The target is a bacterial protein containing a DUF5619 domain. The site considered here spans strands, neighbouring loops and parts of helices, and the binder is a 116-residue nanobody.

Target sequence: MRTINIKLEGEAVDYRQAAELAKSKAEREMPEAMLIAWNDRQRDIHSPSCLKCEIRNEAGWEIYGRNHGGCLRISVNDDDFVFIYGTL

Starting nanobody: QVQLVESGGGLVQPGGRLRLSCAASGFTFPILHVQWYRQSPGTERELVAAINMMMGTTDYGDSVKGRFTISRDNAKTTVYLEMNSLKPEDTATYYCSADDQFGPYWGRGTQVTVSS

Modelled complex:
């Protein structure tokens, strides 16, 4: 899965800012970009919200993203926020 | 404003069938995932079923595989849980949850009671 890292310096970045930045980047990288999974480490919230990871080195939302058509992983501020995009 | 409304719960005998509905409204961003959870008094919420709203792929809790089916309507505004071969252990409040790009939202729940 291809990874793009975005680093924002200065003021603290919240989830909404990170999500909008990731969406804009994904849409520039591929047609019909679709958000499949995401993680907000600061709030310990992720989507799909129901998944638990049985593999200790990889979170369930990462596994879900990879297994459900994810092809672009966008990391904001060293994985403070992660967005996994794919296409249909 | 975002709203999720569950319906279709009720009292049913063991071996019976029910269909729960989760009607979504007020979302301004695409709904990514919808999940059904259930909870009995004194227990933690347990995942029952989940559906990816764009791809239609589904996931189920081990205790309901083969008995329950999650699906969506063509307009993607309502998600269903078809419950077959119901057991007393399925008695719980069933909650719908939906995620958009900003986080999960929850409904108020609908009661399902499976008893003789």
């Amino acid at each position: 899965m291809r990874t793009i890292n975005i680093k924002l310096e200065g003021e603290a970045v919240d989830y909404r800012q990170a999500a909008e930045l990731a969406k804009s980047k994904a849409e520039r990288e591929m047609p019909e970009a679709m958000l499949i999974a995401w993680n907000d480490r600061q709030r310990d919230i992720h989507s799909p919200s129901c998944l638990k990871c049985e593999i200790r080195n990889e979170a369930g939302w990462e596994i879900y993203g990879r297994n459900h058509g994810g092809c672009l992983r966008i990391s904001v501020n060293d994985d403070d926020f992660v967005f996994i995009y794919g296409t249909l | 404003q975002v709203q999720l409304v569950e319906s279709g719960g009720g009292l049913v005998q063991p071996g019976g069938r029910l269909r729960l509905s989760c009607a979504a409204s007020g979302f301004t961003f695409p709904i990514l995932h919808v999940q059904w959870y259930r909870q009995s008094p004194g227990t933690e919420r347990e995942l029952v079923a989940a559906i990816n709203m764009m791809m239609g792929t589904t996931d189920y809790g081990d205790s309901v595989k083969g008995r329950f089916t999650i699906s969506r309507d063509n307009a993607k505004t309502t998600v269903y849980l078809e419950m077959n071969s119901l057991k007393p252990e399925d008695t719980a409040t069933y909650y719908c949850s939906a995620d958009d790009q900003f986080g999960p939202y929850w409904g108020r729940g609908t009661q399902v009671t499976v008893s003789s």

Numbering runs sequentially along each chain and follows no antibody scheme. All structures and binding outcomes here come from computation, and none has been measured. Mutations are always in the nanobody, and each trial builds on and is compared with the best design so far, called the reference. The first reference is the starting sequence, which has no reliably modelled binding position.

## Trial 1: Asp99Phe/Gly103Phe

Two CDR3 residues, neither with assignable contacts, become aromatic. Computed binding goes down, and the reference is unchanged. The variant does not dock convincingly either, so no contact explains the loss.

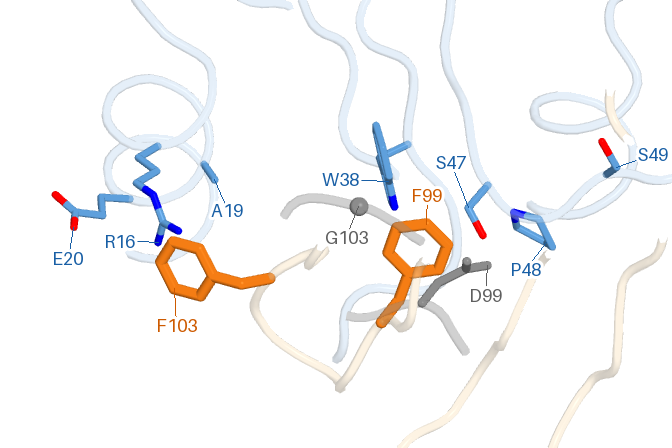
Asp99Phe/Gly103Phe near target Arg16, Trp38 and Ser47, with old side chains in gray, new ones in orange and target residues in blue. Only one of the repeated predictions is pictured each time, with dashes for its possible hydrogen bonds; a bond that most other predictions lack is treated as absent in the text.

## Trial 2: Thr57Ile/Asp99Val

Branched hydrophobic side chains replace polar ones in CDR2 and CDR3, again with no established contacts. The result is a predicted loss, and both mutations are dropped. Placement stays uncertain, leaving the cause open.

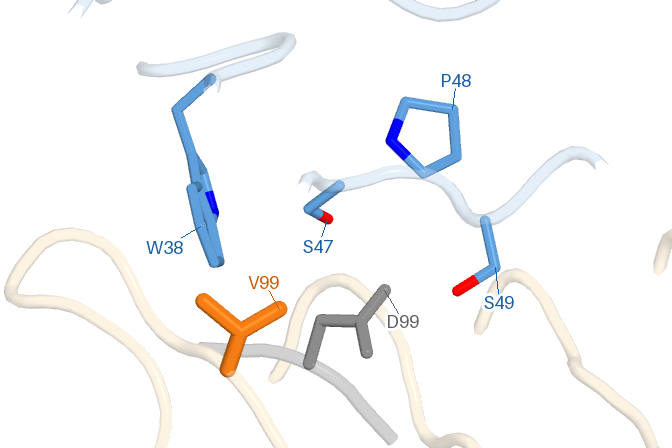
Asp99Val with target Trp38, Ser47, Pro48 and Ser49.

## Trial 3: Asp99Ala/Gly103Glu

This pair moves a negative charge along CDR3, between positions with no known partners. Predicted binding is essentially unchanged, and the start remains the reference. There is still no dependable complex to interpret.

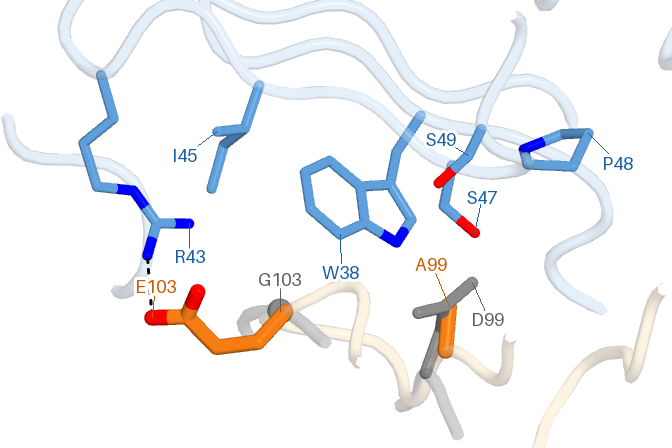
Asp99Ala/Gly103Glu with target Trp38, Arg43 and Ser47.

## Trial 4: Gln101Pro/Pro104Val

CDR3 gains a proline at one position and loses one at another, neither having defined contacts. The pair is predicted to strengthen binding and becomes the reference.

The nanobody now docks credibly. Pro101 rests against target Leu35 and makes a backbone hydrogen bond to target Tyr15, while Val104 contacts target Trp38 and Ser49. Proline restricts backbone shape, so moving it may favor a loop conformation that fits here. The two mutations cannot be credited separately.

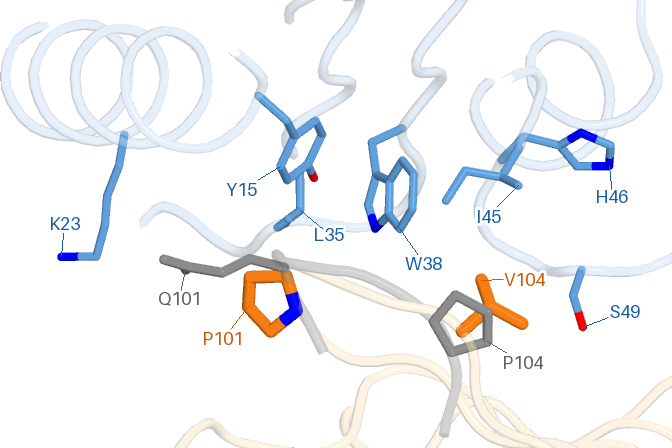
Gln101Pro/Pro104Val with target Tyr15, Leu35, Trp38 and Ser49.

## Trial 5: Asp99Tyr

In the reference, CDR3's Asp99 lies against target Ser47 and hydrogen-bonds to it. Tyrosine brings a large predicted loss and is discarded. The model can no longer place the nanobody reliably, probably because the ring is too bulky for this spot.

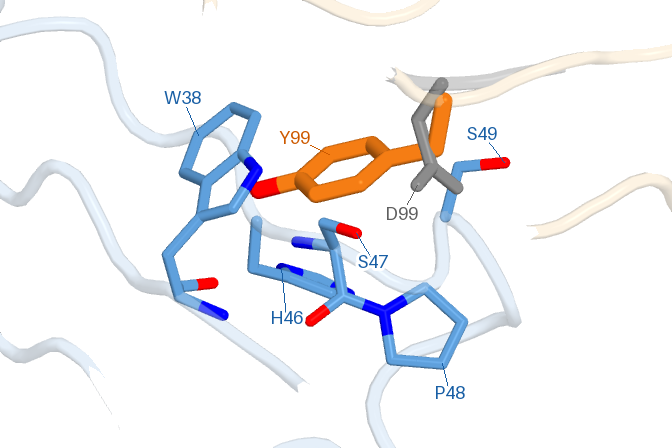
Asp99Tyr, overlaid on the reference pose, with target Trp38, Ser47 and Ser49.

## Trial 6: Leu32Ser/Gln35His

In CDR1, Leu32 contacts target Leu35 and Gln35 hydrogen-bonds to target Ser49. With both replaced, computed binding falls sharply, so the reference stands. No trustworthy docking remains. Serine offers little hydrophobic surface, and histidine may not reproduce glutamine's hydrogen bond; either could be responsible.

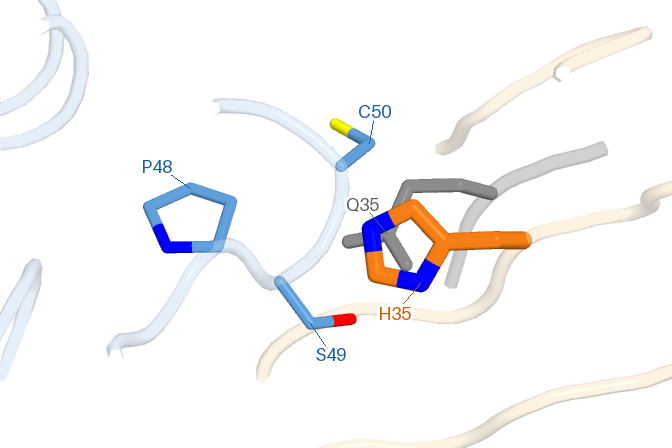
Gln35His with target Pro48, Ser49 and Cys50.

## Trial 7: Leu32Glu/Asn52Leu

Leu32, the partner of target Leu35, changes together with CDR2's Asn52, which hydrogen-bonds to target Tyr64. Predicted binding is much weaker, and neither mutation is kept. The binding position becomes uncertain. A charge beside the target's leucine is a plausible cause, but Leu52 is not tested alone.

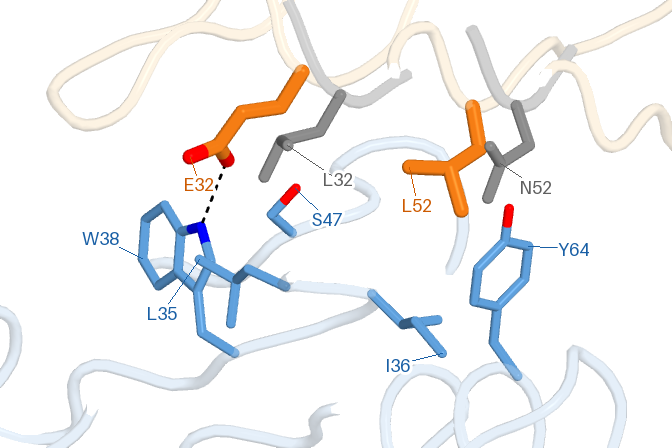
Leu32Glu/Asn52Leu with target Leu35, Ile36 and Tyr64.

## Trial 8: Asp99Thr

Threonine replaces the aspartate that hydrogen-bonds to target Ser47. Computed binding holds about level, and Asp99 stays.

Thr99 leans on target Trp38 instead, and the interface shifts. Nanobody Phe29 picks up target Tyr15 and Arg16, and Leu32 reaches target Ile36. Meanwhile, nanobody Asp100 and Pro101 lose their backbone hydrogen bonds, and Phe102 leaves target Tyr15. These changes seem to cancel, suggesting that position 99 tolerates a small polar substitute far better than a ring.

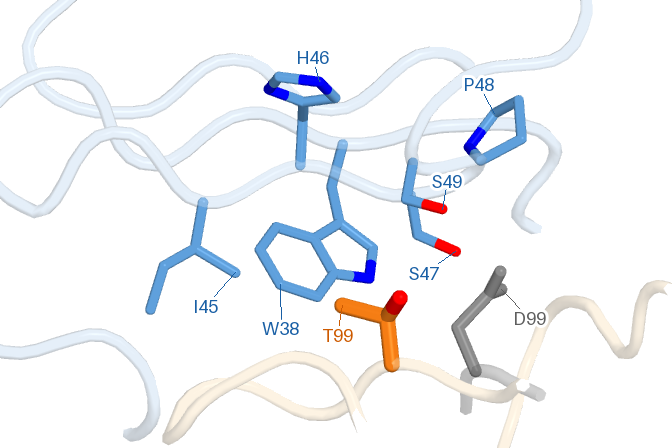
Asp99Thr with target Trp38, Ser47 and Ser49.

## Trial 9: Leu32Gly/Gly103Arg

Leu32 sits against target Leu35, whereas Gly103 only grazes target Trp38. Changing both is predicted to weaken binding greatly, and the reference is retained. The complex is no longer well defined. Glycine removes the hydrophobic contact, and arginine puts positive charge near target Arg43, so both are suspects.

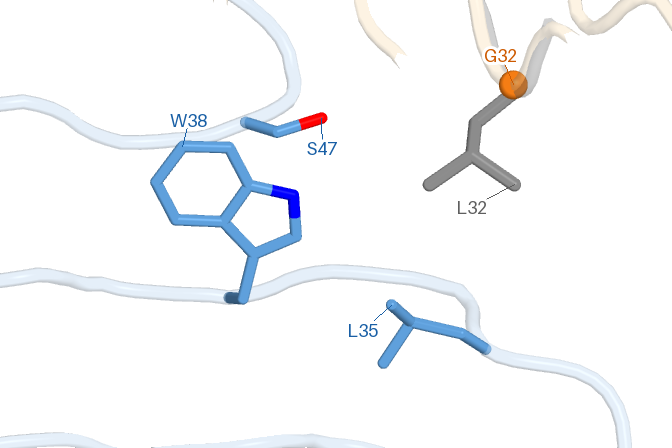
Leu32Gly with target Leu35, Trp38 and Ser47.

## Trial 10: Met54Ile

Met54 in CDR2 touches target Met34. Isoleucine makes no real difference to predicted binding and is not adopted. It touches the same methionine, suggesting that either hydrophobic shape serves.

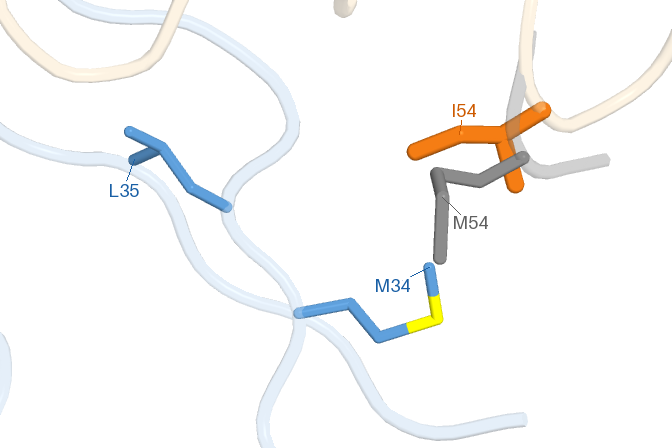
Met54Ile with target Met34 and Leu35.

## Trial 11: Asn52Phe

An aromatic ring replaces the CDR2 amide that hydrogen-bonds to target Tyr64. This gives a large predicted gain and a new reference.

Phe52 settles against target Met34 and Ile36. The asparagine's hydrogen bond goes, as do those from nanobody His33 to target Tyr64 and from nanobody Tyr37 to the backbone of target Ser49. Covering these hydrophobic strand residues apparently outweighs the lost polar contacts. The earlier Leu52 was hydrophobic too, but Glu32 may have masked any benefit.

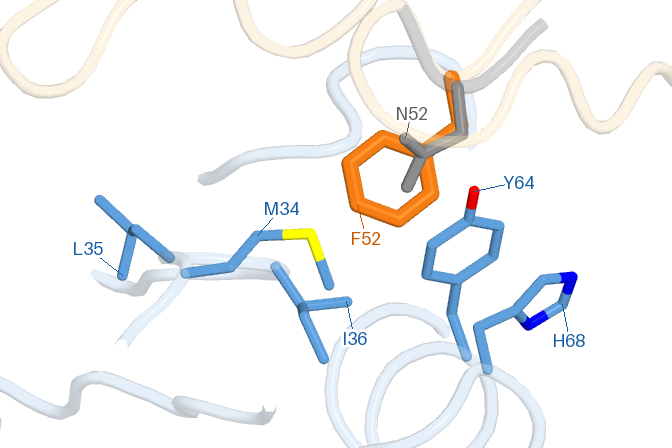
Asn52Phe with target Met34, Ile36 and Tyr64.

## Trial 12: Phe102Tyr

Phe102 in CDR3 lies against target Tyr15, Arg16 and Ala19 on a helix, and its backbone hydrogen-bonds to target Arg43. Adding a hydroxyl leaves computed binding about the same, so phenylalanine stays. Tyrosine keeps all those contacts, and its hydroxyl appears to find no partner.

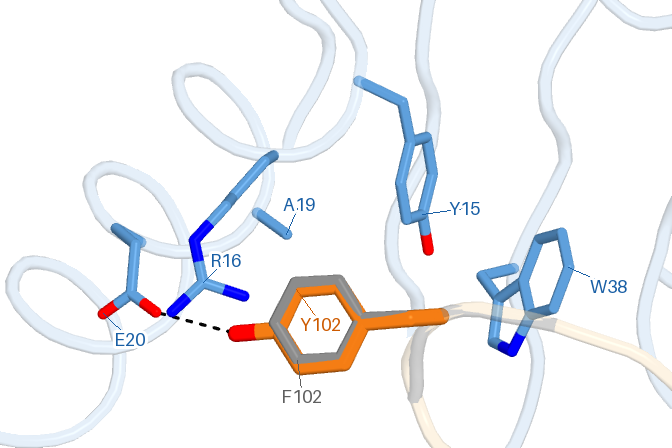
Phe102Tyr with target Tyr15, Arg16 and Ala19.

## Trial 13: Leu32Tyr/Phe102Ile

Leu32, beside target Leu35, grows into a ring, while Phe102, against the target helix, gives up its own. Predicted binding is weaker, and the pair is set aside.

Tyr32 keeps target Leu35 and adds target Ile36, Trp38 and a hydrogen bond to Ser47. Nanobody Phe29 also reaches target Glu20. However, Ile102 loses target Ala19, nanobody His33 loses target Tyr64 and its hydrogen bond to the Ile36 backbone, and nanobody Gln35 leaves target Cys50. Tyrosine may displace its CDR1 neighbours, or isoleucine may cover the helix less well.

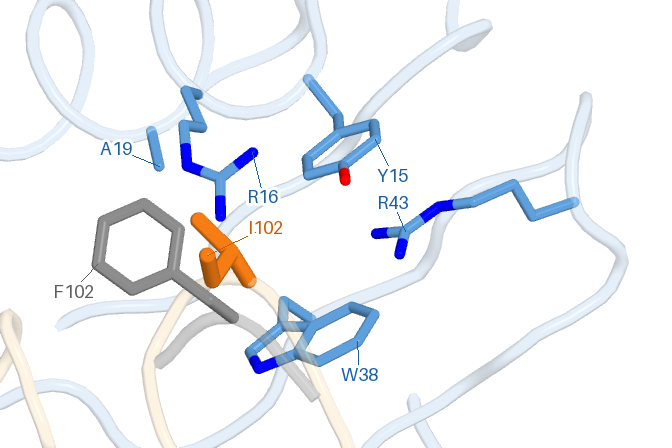
Phe102Ile with target Tyr15, Arg16, Ala19 and Arg43.

## Trial 14: Asp100Ser

Asp100 in CDR3 meets the target through a backbone hydrogen bond to Trp38. With serine, computed binding drops steeply, and aspartate is retained. The hydrogen bond survives, so the contacts do not explain this. Perhaps the aspartate supports the loop's shape or contributes favorable charge.

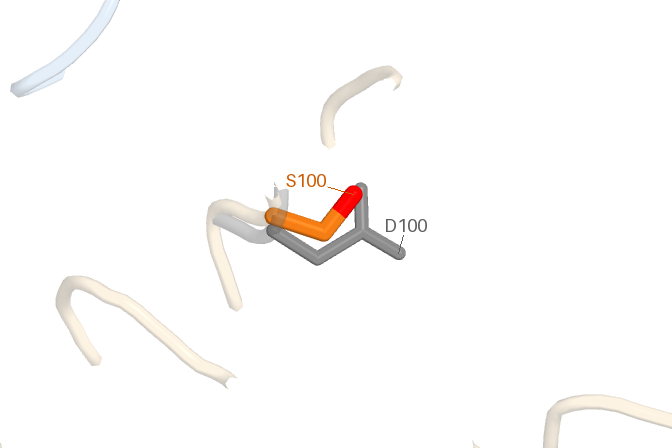
Asp100Ser, with no target residue near enough to be drawn.

## Trial 15: Thr58Ala/Gly103Asp

Thr58 in CDR2 has no persistent target contact, and Gly103 in CDR3 just brushes target Trp38 and Arg43. Computed binding goes up, and both mutations enter the reference.

Asp103 forms a salt bridge with target Arg43, while Ala58 makes no lasting contact. The charge pair is the likelier cause, although it is not isolated. Glu103 brought no predicted gain earlier, but it came with Asp99Ala in a design that had no settled binding position.

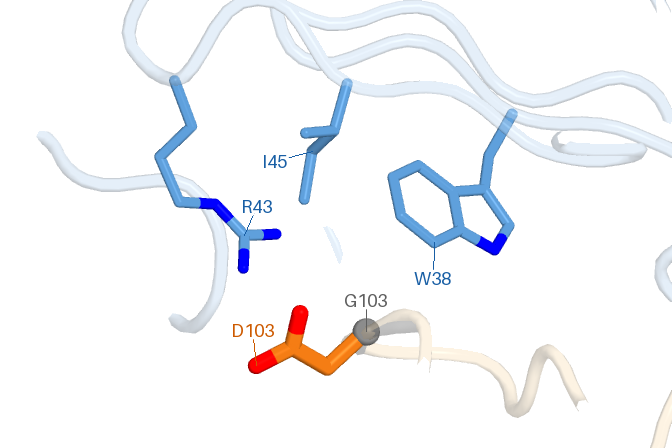
Gly103Asp with target Trp38, Arg43 and Ile45.

## Trial 16: Leu32Asn/Asp99Pro

Leu32 still contacts target Leu35, and Asp99 now hydrogen-bonds to target Ser47 and to both the side chain and backbone of target Ser49. Replacing them produces a large predicted loss, leaving the reference in place. Docking becomes unreliable. Asparagine is a poor partner for leucine, and proline cannot supply those side-chain hydrogen bonds and may distort CDR3; their shares are unknown.

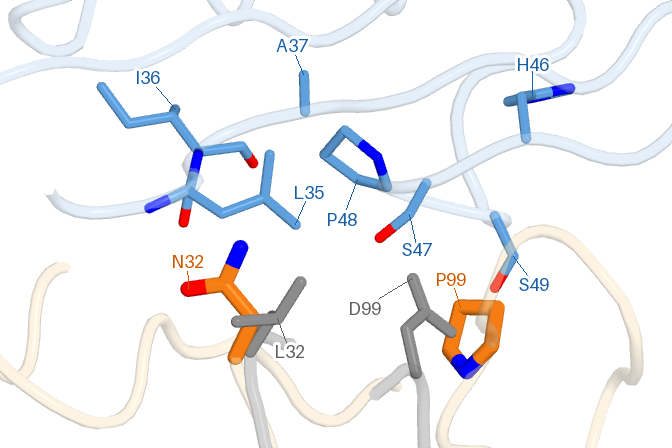
Leu32Asn/Asp99Pro, overlaid on the reference pose, with target Leu35, Ser47 and Ser49.

## The resulting design

The best design overall comes from trial 15 and carries Asn52Phe/Thr58Ala/Gln101Pro/Gly103Asp/Pro104Val. Its interface is confidently modelled, and predicted binding is much stronger than at the start.

Final sequence: QVQLVESGGGLVQPGGRLRLSCAASGFTFPILHVQWYRQSPGTERELVAAIFMMMGTADYGDSVKGRFTISRDNAKTTVYLEMNSLKPEDTATYYCSADDPFDVYWGRGTQVTVSS

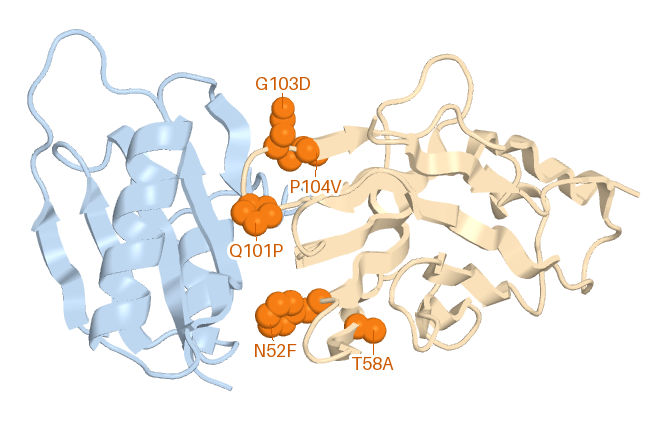
The whole complex, with the target in pale blue, the nanobody in pale orange and side chains that differ from the start as orange spheres.

The predictions favor hydrophobic cover for the target's Met34, Leu35 and Ile36. On the nanobody, that means phenylalanine at 52, methionine or isoleucine at 54, and leucine at 32. Every replacement of Leu32 accompanies a predicted loss, though always with a second mutation.

In CDR3, they favor Pro101 and Val104 together, phenylalanine or tyrosine at 102 against the target helix, and probably aspartate at 103 opposite target Arg43. Position 99 suits a small polar residue, with aspartate engaging target Ser47 and Ser49, and Asp100 is worth preserving. Nanobody His33 and Gln35 add hydrogen bonds, while framework Tyr37 and Leu47 contact target Cys50, though none of these is tested alone.

The clearest things to avoid are tyrosine at 99 and serine at 100. On evidence from paired mutations, the predictions also disfavor tiny or polar residues at 32, proline at 99 and positive charge at 103.